# Antibody variants against a bacterial ferredoxin

A glutamate projects from a short strand of bacterial ferredoxin, a small iron-sulfur electron carrier, and the starting antibody Fv meets it with a lysine and a serine. Around it, other acidic side chains mix with small nonpolar patches. All structures and binding effects described here are computed, and none has been measured.

Target sequence: MALKIIEECISCGACEPECPNGAISEAEDIYVIDPGHCTECYGFYTTQQCADVCPVEACVKDDKYPETAAELKEKFLSLYPDGHLENTDKWKPPTL

Starting antibody: VH: QVQLVQSGAEVKKPGSSVKVSCKASGGTFDIYLEHWVRQAPGQGLEYLGYIVLDKGRTNYNEKFKGRVTITADKSTSTAYMELSSLRSEDTAVYYCARLYTTPKYGERDYWGQGTMVTVSS VL: DVVMTQSPLSLPVTLGQPASISCRSSQSLLSGNRVSSIYWFQQRPGQSPRRLIYKLSNRTSGVPDRFSGSGSGTDFTLKISRVEAEDVGVYYCMQLVRGLATFGQGTKLEIK

Here is the predicted structure of the unmutated complex.
């Protein structure tokens, strides 16, 4: 499962350029994360860049269906068949 | 409510730098995003970049990368925009702004009064 | 880069008559499931800009209901149903592109 954006969002847009998957976009009320394209930054960065940048801490873990590092690796390779995994040995899952 | 008060007008020589300040008053937390925009005389608005005030994270318009630096001082509720290697084309009024919209709290639109920077030999 | 193109750039209007300003986004950089996030700003002579419309059609607090925003895709419109003397100024459309603002060239509204 991806991260999600909650109603604390102030629509500042700072999270969008931080997403390596292009999974974040502006919606009618707040910003939204496309869960099909979010790898929780696995394969790119050690931590979730959208959560790190958000001034109101609105980018949070979606607890419904957590994904393991192995599942996120499969997701990355599905999205990027020729992609190069980076930082996977130091990757940490989102904190709550 | 919040007021954004900018530093006064400056006259600079080509090749030098300018640092414009933007002080917030009204008890605002430094957890928001602050935009910087400029306007050359008789011309339209041009975006420079933003800072996430409490995180220190910045994002700059590609046109200005390498010349613009935006910083914040939480203790004085003041942000700064510095533009280096000034040219005559950088003559403009420089604005700070805080713009945000929430479903819970509505919208906010705060602009500084503008700072005229004149670059001339 | 995304380019925002306004039309007209100069708009003389008779008091009490409607005014319409068009804004077109190049959009080549923002394809996909994104909502078109058009913002409209007003800059009265000698003043800082102020936001009129956010997220396509929402009026900022204190903006008269004679101002309305609409559009879809790459084509957007600001309408003033009956122009008043206080509406003189320059109007800008704006779109956020990966967190950064991109402004149109501006439309100068004047009373004939």
């Amino acid at each position: 499962m991806a991260l999600k954006i909650i109603e604390e969002c102030i629509s500042c847009g700072a999270c969008e350029p931080e997403c390596p998957n292009g999974a974040i976009s502006e919606a009618e009320d707040i910003y939204v994360i496309d869960p099909g394209h979010c790898t929780e930054c696995y394969g790119f960065y050690t931590t979730q860049q959208c959560a790190d940048v958000c001034p109101v801490e609105a980018c949070v873990k979606d607890d419904k269906y957590p994904e393991t590092a192995a599942e996120l690796k499969e997701k990355f390779l599905s999205l990027y068949p020729d992609g190069h995994l980076e930082n996977t040995d130091k990757w940490k899952p989102p904190t709550l | 409510q919040v007021q954004l008060v900018q530093s006064g007008a400056e006259v600079k020589k080509p090749g030098s730098s300018v640092k414009v300040s933007c002080k917030a008053s009204g008890g605002t937390f430094d957890i928001y995003l602050e935009h910087w925009v400029r306007q050359a005389p008789g011309q339209g608005l041009e975006y420079l970049g933003y800072i996430v005030l409490d995180k220190g994270r910045t994002n700059y318009n590609e046109k200005f990368k390498g010349r613009v630096t935006i910083t914040a001082d939480k203790s004085t509720s003041t942000a700064y925009m510095e533009l280096s290697s000034l040219r005559s084309e950088d003559t403009a009024v420089y604005y700070c702004a805080r713009l945000y919209t929430t479903p819970k709290y509505g919208e906010r639109d705060y602009w500084g009064q503008g700072t005229m920077v004149t670059v001339s030999s | 880069d995304v380019v925002m193109t306004q039309s007209p750039l100069s708009l003389p209007v008779t008091l009490g008559q409607p005014a319409s300003i068009s804004c077109r986004s190049s959009q080549s950089l923002l394809s996909g499931n994104r909502v078109s996030s058009i913002y409209w700003f007003q800059q009265r002579p000698g003043q800082s800009p102020r936001r009129l419309i956010y997220k396509l059609s929402n009026r900022t607090s204190g903006v008269p209901d004679r101002f309305s925003g609409s559009g879809s895709g790459t084509d957007f419109t600001l309408k003033i149903s009956r122009v008043e003397a206080e509406d003189v100024g320059v109007y800008y459309c704006m779109q956020l592109v990966r967190g950064l603002a991109t402004f149109g060239q501006g439309t100068k509204l004047e009373i004939k």

The prefixes H: and L: mark the antibody's heavy and light chains, each numbered sequentially. Target residues, such as that glutamate, E26, have no prefix. Each variant is built from and compared with the reference, the best design so far.

1. What happens with G to Y at position L:99? This CDR-L3 glycine only grazes G13, E16 and P17. The mutation is disfavored by the calculation. The tyrosine finds no lasting contact, so it probably adds bulk that the site cannot use.

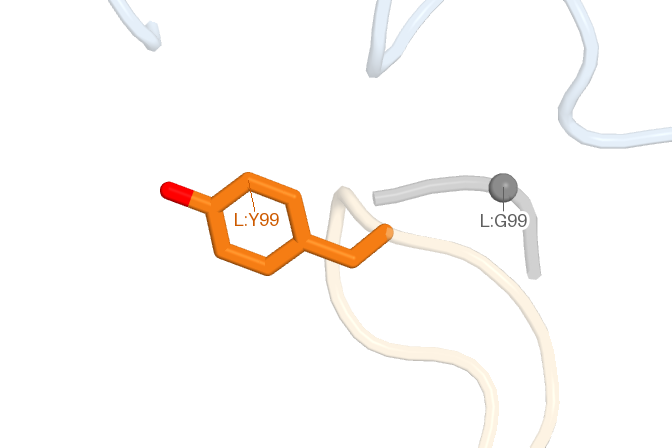
G to Y at L:99, with the old residue gray and the new one orange; target residues, blue in close-ups, are too distant to appear here. Here and below, any dashes link polar atoms that lie close in one sampled model; the text follows the consensus of the predictions, so the two can differ.

2. How does R to Q at position H:57 fare? The CDR-H2 arginine forms a salt bridge with E18 and rests against V53. The calculation strongly disfavors this variant and cannot place it reliably on the target. Glutamine is shorter and neutral, so losing the charge pair is the likely cause.

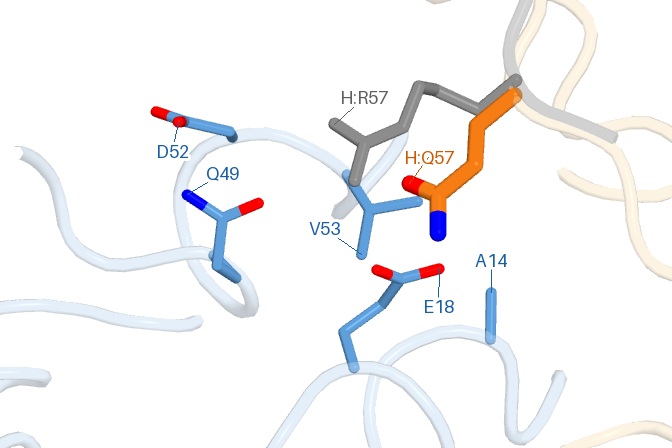
R to Q at H:57, overlaid near E18, D52 and V53.

3. What about I to W at position H:31 with S to R at L:37? The isoleucine brushes P55, and the serine hydrogen-bonds to E26. The pair is strongly disfavored, and no dependable binding mode emerges. Arginine complements glutamate in charge but may be too long here, though the tryptophan could also be responsible.

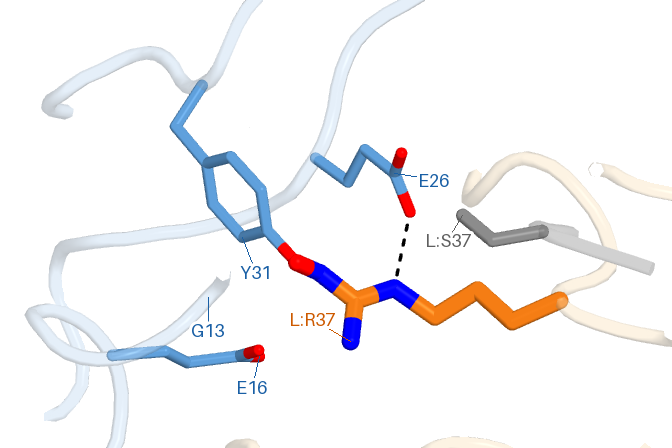
S to R at L:37, with E16, E26 and Y31.

4. What follows from K to Y at position H:55, T to S at H:102 and V to P at L:35? The lysine lies against V53 and the threonine against I10. The valine touches E26 and A27 and shares a backbone hydrogen bond with E26. This set is heavily disfavored, leaving the antibody's placement uncertain. Proline restricts the backbone and lacks an amide hydrogen, which might disrupt that bond.

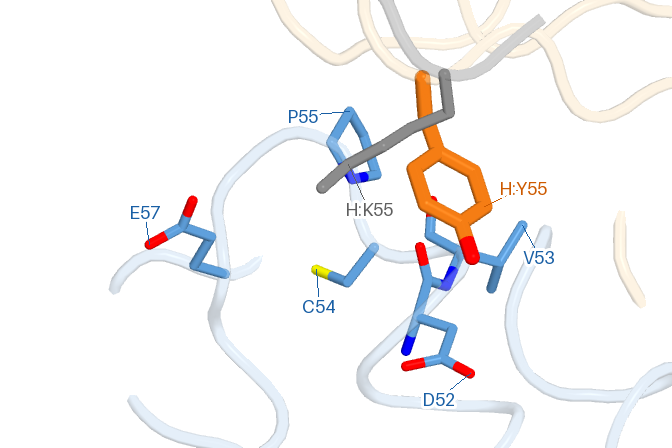
K to Y at H:55, overlaid near V53, P55 and E57.

5. How do V to M at position H:52, K to R at H:55 and T to L at H:102 compare? The original residues touch P55, V53 and I10, respectively. The calculation disfavors the trio by a wide margin and yields no trustworthy complex. All three replacements are larger, so crowding is plausible.

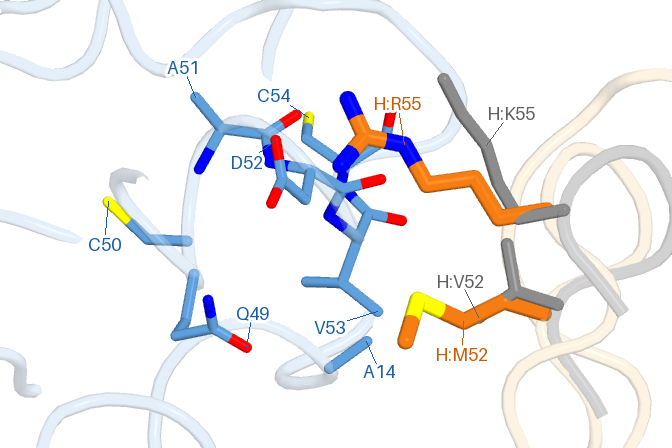
K to R at H:55 and V to M at H:52, overlaid near A14, D52 and V53.

6. What comes of Y to K at position H:50 with K to Q at H:104? The tyrosine covers A14, while the lysine pairs with E8. The variant is strongly disfavored, and its docking is unresolved. Giving up an aromatic contact and a salt bridge together may explain the drop.

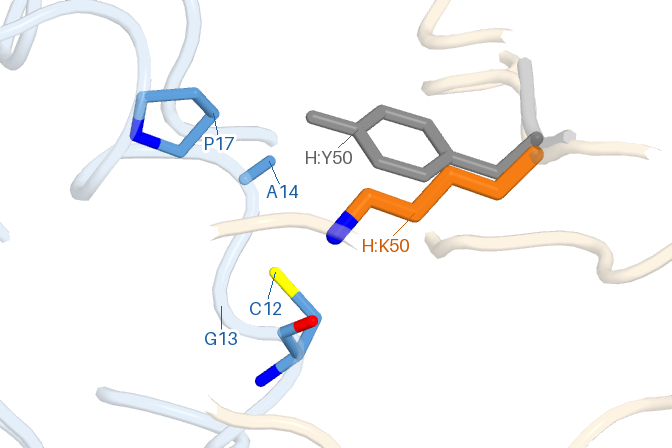
Y to K at H:50, overlaid near C12, A14 and P17.

7. And Y to V at position H:50, R to Y at H:57 and K to Y at H:104? These residues supply the A14 contact and the salt bridges to E18 and E8. The combination is sharply disfavored, with no reliable structure to inspect. Removing two positive charges probably suits this acidic surface poorly.

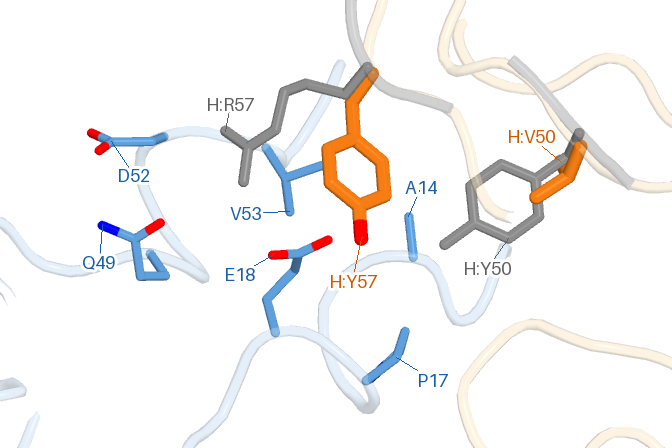
R to Y at H:57 and Y to V at H:50, overlaid near A14, E18 and V53.

8. What is the effect of Y to F at position H:32 with V to F at H:52? The tyrosine has no stable target contact, and the valine sits against P55. The calculation strongly disfavors the pair and leaves its binding geometry in doubt. Both variants that enlarge H:52 fare badly, hinting at limited room, although neither isolates that position.

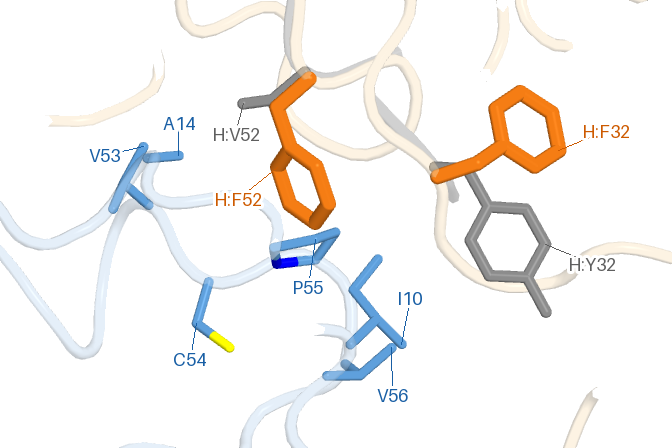
V to F at H:52 and Y to F at H:32, overlaid near I10, P55 and V56.

9. Where do D to Y at position H:54 and V to H at L:35 lead? The aspartate makes no persistent contact, whereas the valine lies along E26 and A27. This variant is heavily disfavored and cannot be positioned with confidence. Histidine, like proline, may fit poorly beside the target's strand, but its effect cannot be separated from the tyrosine's.

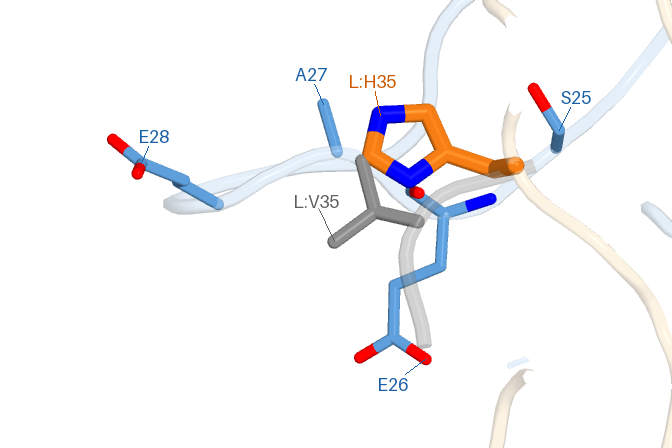
V to H at L:35, with S25, E26, A27 and E28.

10. What happens with L to E at position H:33, Y to V at H:100 and K to R at L:55? The leucine touches C12 and A14, and the tyrosine touches I10. The lysine pairs with E26 and hydrogen-bonds to S11 and the D29 backbone. The set is strongly disfavored, with no credible pose. An acid on a nonpolar patch, a lost ring and altered hydrogen-bond geometry could each contribute.

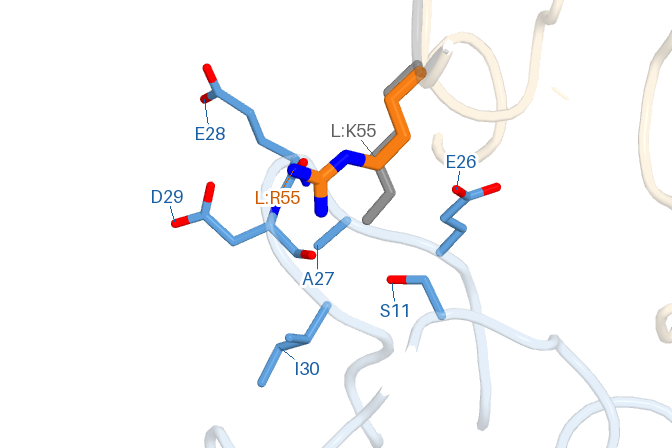
K to R at L:55, overlaid near S11, E26 and D29.

11. How about P to K at position H:103 with L to K at L:96? The CDR-H3 proline rests on I30, and the CDR-L3 leucine skims S11 and Y31. The calculation favors this variant, which replaces the starting design as the reference. H:K103 forms a salt bridge with D29, and L:K96 hydrogen-bonds to the S11 backbone. Elsewhere, L:K55 gains a hydrogen bond to A27 and L:R98 gains one to E16. The added charges probably help because they find polar partners.

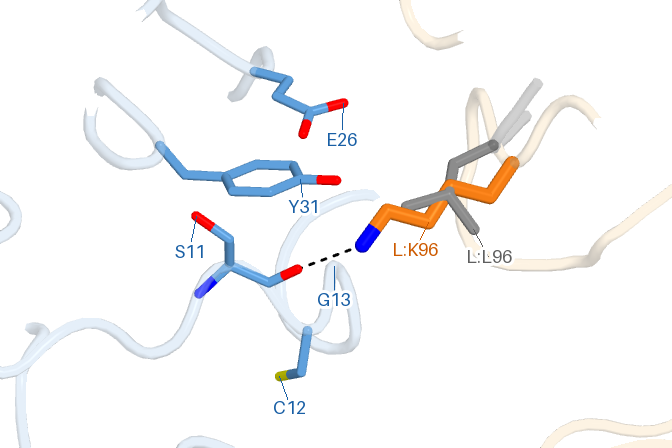
L to K at L:96, with S11, E26 and Y31.

12. What do I to F at position H:31 and K to Y at H:103 do? The isoleucine lightly touches P55 and V56, and the lysine pairs with D29. The calculation is essentially indifferent, so the reference stays. Neither ring makes a steady contact. The D29 bridge therefore seems dispensable, hinting that L:K96 matters more in the previous pair.

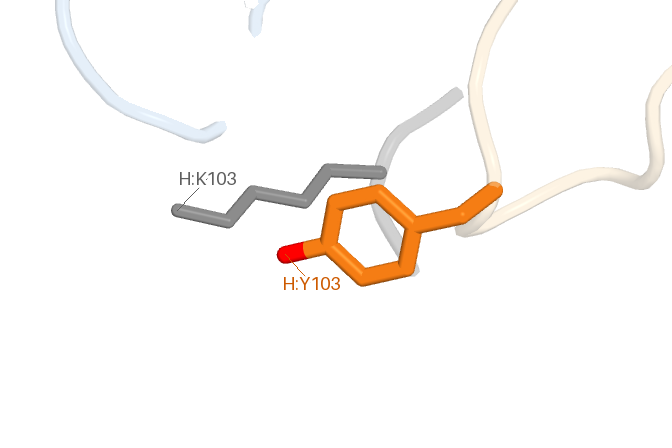
K to Y at H:103, with no target residue near enough to draw.

13. How does K to F at position H:104 fare with V to S at L:97? In this reference, the lysine only grazes E7 and E8, and the valine grazes E16. The pair is disfavored. Neither replacement engages the target. H:K55 trades its E57 salt bridge for contact with V53, and H:V52 leaves P55, so the cost may be partly indirect.

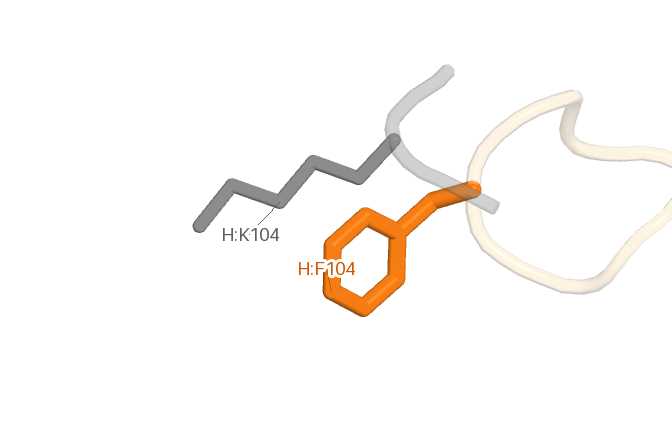
K to F at H:104, with no target residue in drawing range.

14. What about K to L at position H:104 with G to F at L:99? The lysine brushes E7 and E8, and the glycine brushes G13, E16 and P17. The calculation disfavors the variant. The leucine just reaches I10, the phenylalanine settles on P17, and H:Y32 and H:K55 gain contacts with C12 and V53. However, L:K55 loses its hydrogen bonds to S11, A27 and D29, which may outweigh the added packing.

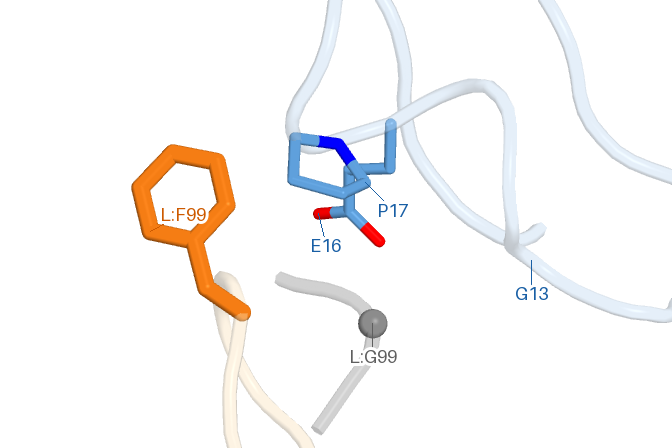
G to F at L:99, with G13, E16 and P17.

15. What does T to G at position H:101 change? This CDR-H3 threonine shares a backbone hydrogen bond with I10. The mutation is favored by the calculation and joins the reference. Glycine keeps the bond, while L:R98 shifts from E16 to pack against and hydrogen-bond with P17. The local contacts do not explain the gain, though glycine may let the loop relax.

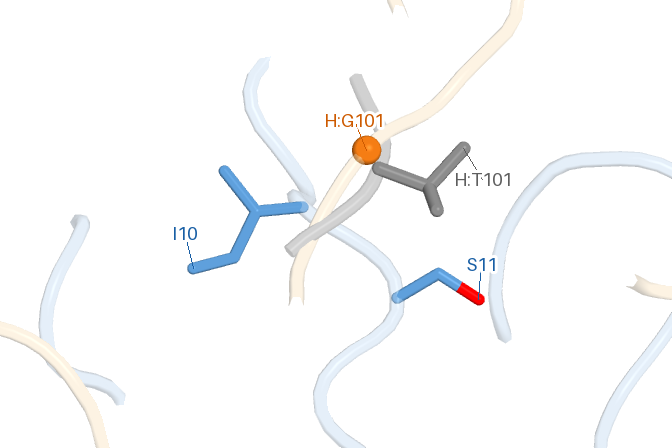
T to G at H:101, with I10 and S11.

16. What results from Y to V at position H:100, Y to S at H:105 and K to H at L:96? The first tyrosine leans on I10, the second hydrogen-bonds to E8, and the lysine bonds to the S11 backbone. The trio is disfavored. Valine and serine make no lasting contact, histidine only skims E26 and Y31, and H:T102 leaves I10. The shorter side chains apparently lack the reach.

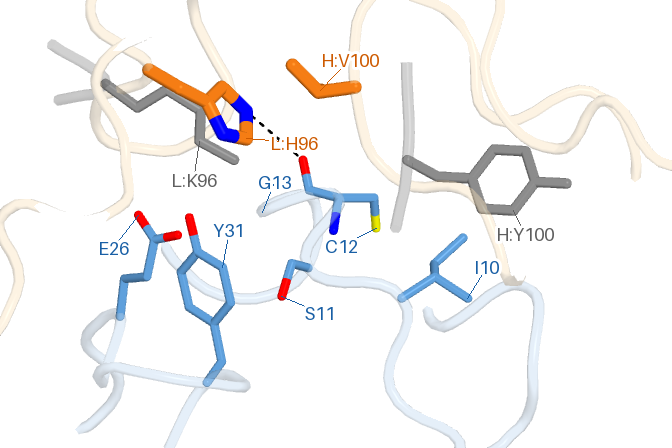
K to H at L:96 and Y to V at H:100, with I10, S11, E26 and Y31.

17. How do E to M at position H:34, D to S at H:54 and N to Y at L:33 compare? The glutamate has no steady target contact, the aspartate grazes P55, and the asparagine grazes S25. Favored by the calculation, this variant becomes the reference. The tyrosine packs against V32, while methionine and serine add no contacts. H:Y100 gains C12 and L:K96 pairs with E26, although H:T102 loses I10 and the hydrogen bonds to A27 and P17 disappear. Both the new packing and the removal of two negative charges may help.

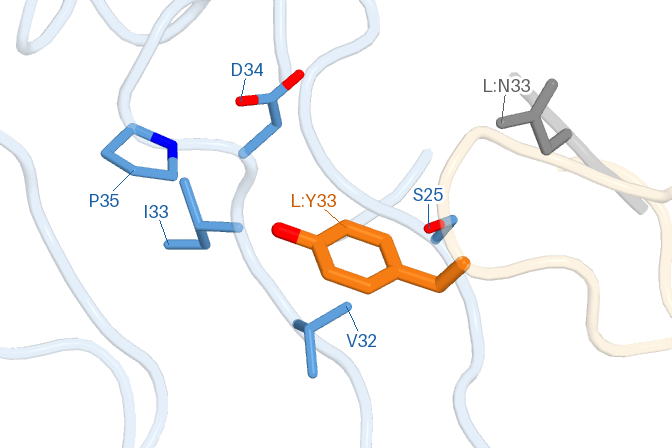
N to Y at L:33, with S25, V32 and I33.

The best design overall combines the mutations of variants 11, 15 and 17. The calculation strongly favors it over the start and predicts its interface with confidence.

Final antibody: VH: QVQLVQSGAEVKKPGSSVKVSCKASGGTFDIYLMHWVRQAPGQGLEYLGYIVLSKGRTNYNEKFKGRVTITADKSTSTAYMELSSLRSEDTAVYYCARLYGTKKYGERDYWGQGTMVTVSS VL: DVVMTQSPLSLPVTLGQPASISCRSSQSLLSGYRVSSIYWFQQRPGQSPRRLIYKLSNRTSGVPDRFSGSGSGTDFTLKISRVEAEDVGVYYCMQKVRGLATFGQGTKLEIK

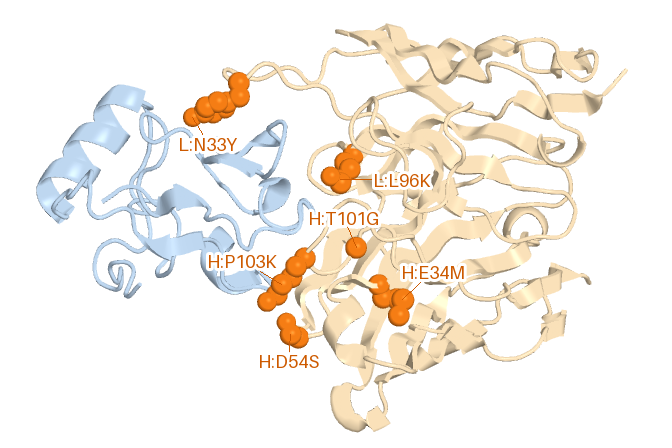
The final complex, with ferredoxin pale blue, the antibody pale orange and side chains that differ from the start as orange spheres.

For this ferredoxin, the predictions favor positive side chains that reach specific partners. L:K55 and L:K96 pair with E26 and hydrogen-bond to S11, while the hydroxyls of L:S37 and L:Y39 also meet E26. H:K55 pairs with E57, and H:R57, whose replacement by glutamine is costly even alone, pairs with E18.

Around these charges, the models favor modest aliphatic residues at H:33, H:52 and L:35, against C12 and A14, P55, and A27, respectively. Tyrosines at H:32, H:50, H:100, H:105 and L:33 cover the nonpolar surfaces of I10, C12, A14 and V32. Glycine is preferred to threonine at H:101 and to tyrosine at L:99.

The predictions argue against removing the charge at H:57, disturbing the hydrogen bonds of L:K55 or adding a ring at L:99. More tentatively, since these mutations come in groups, they also discourage enlarging H:52 or L:37, shortening the CDR-H3 tyrosines and placing acids near this already acidic surface.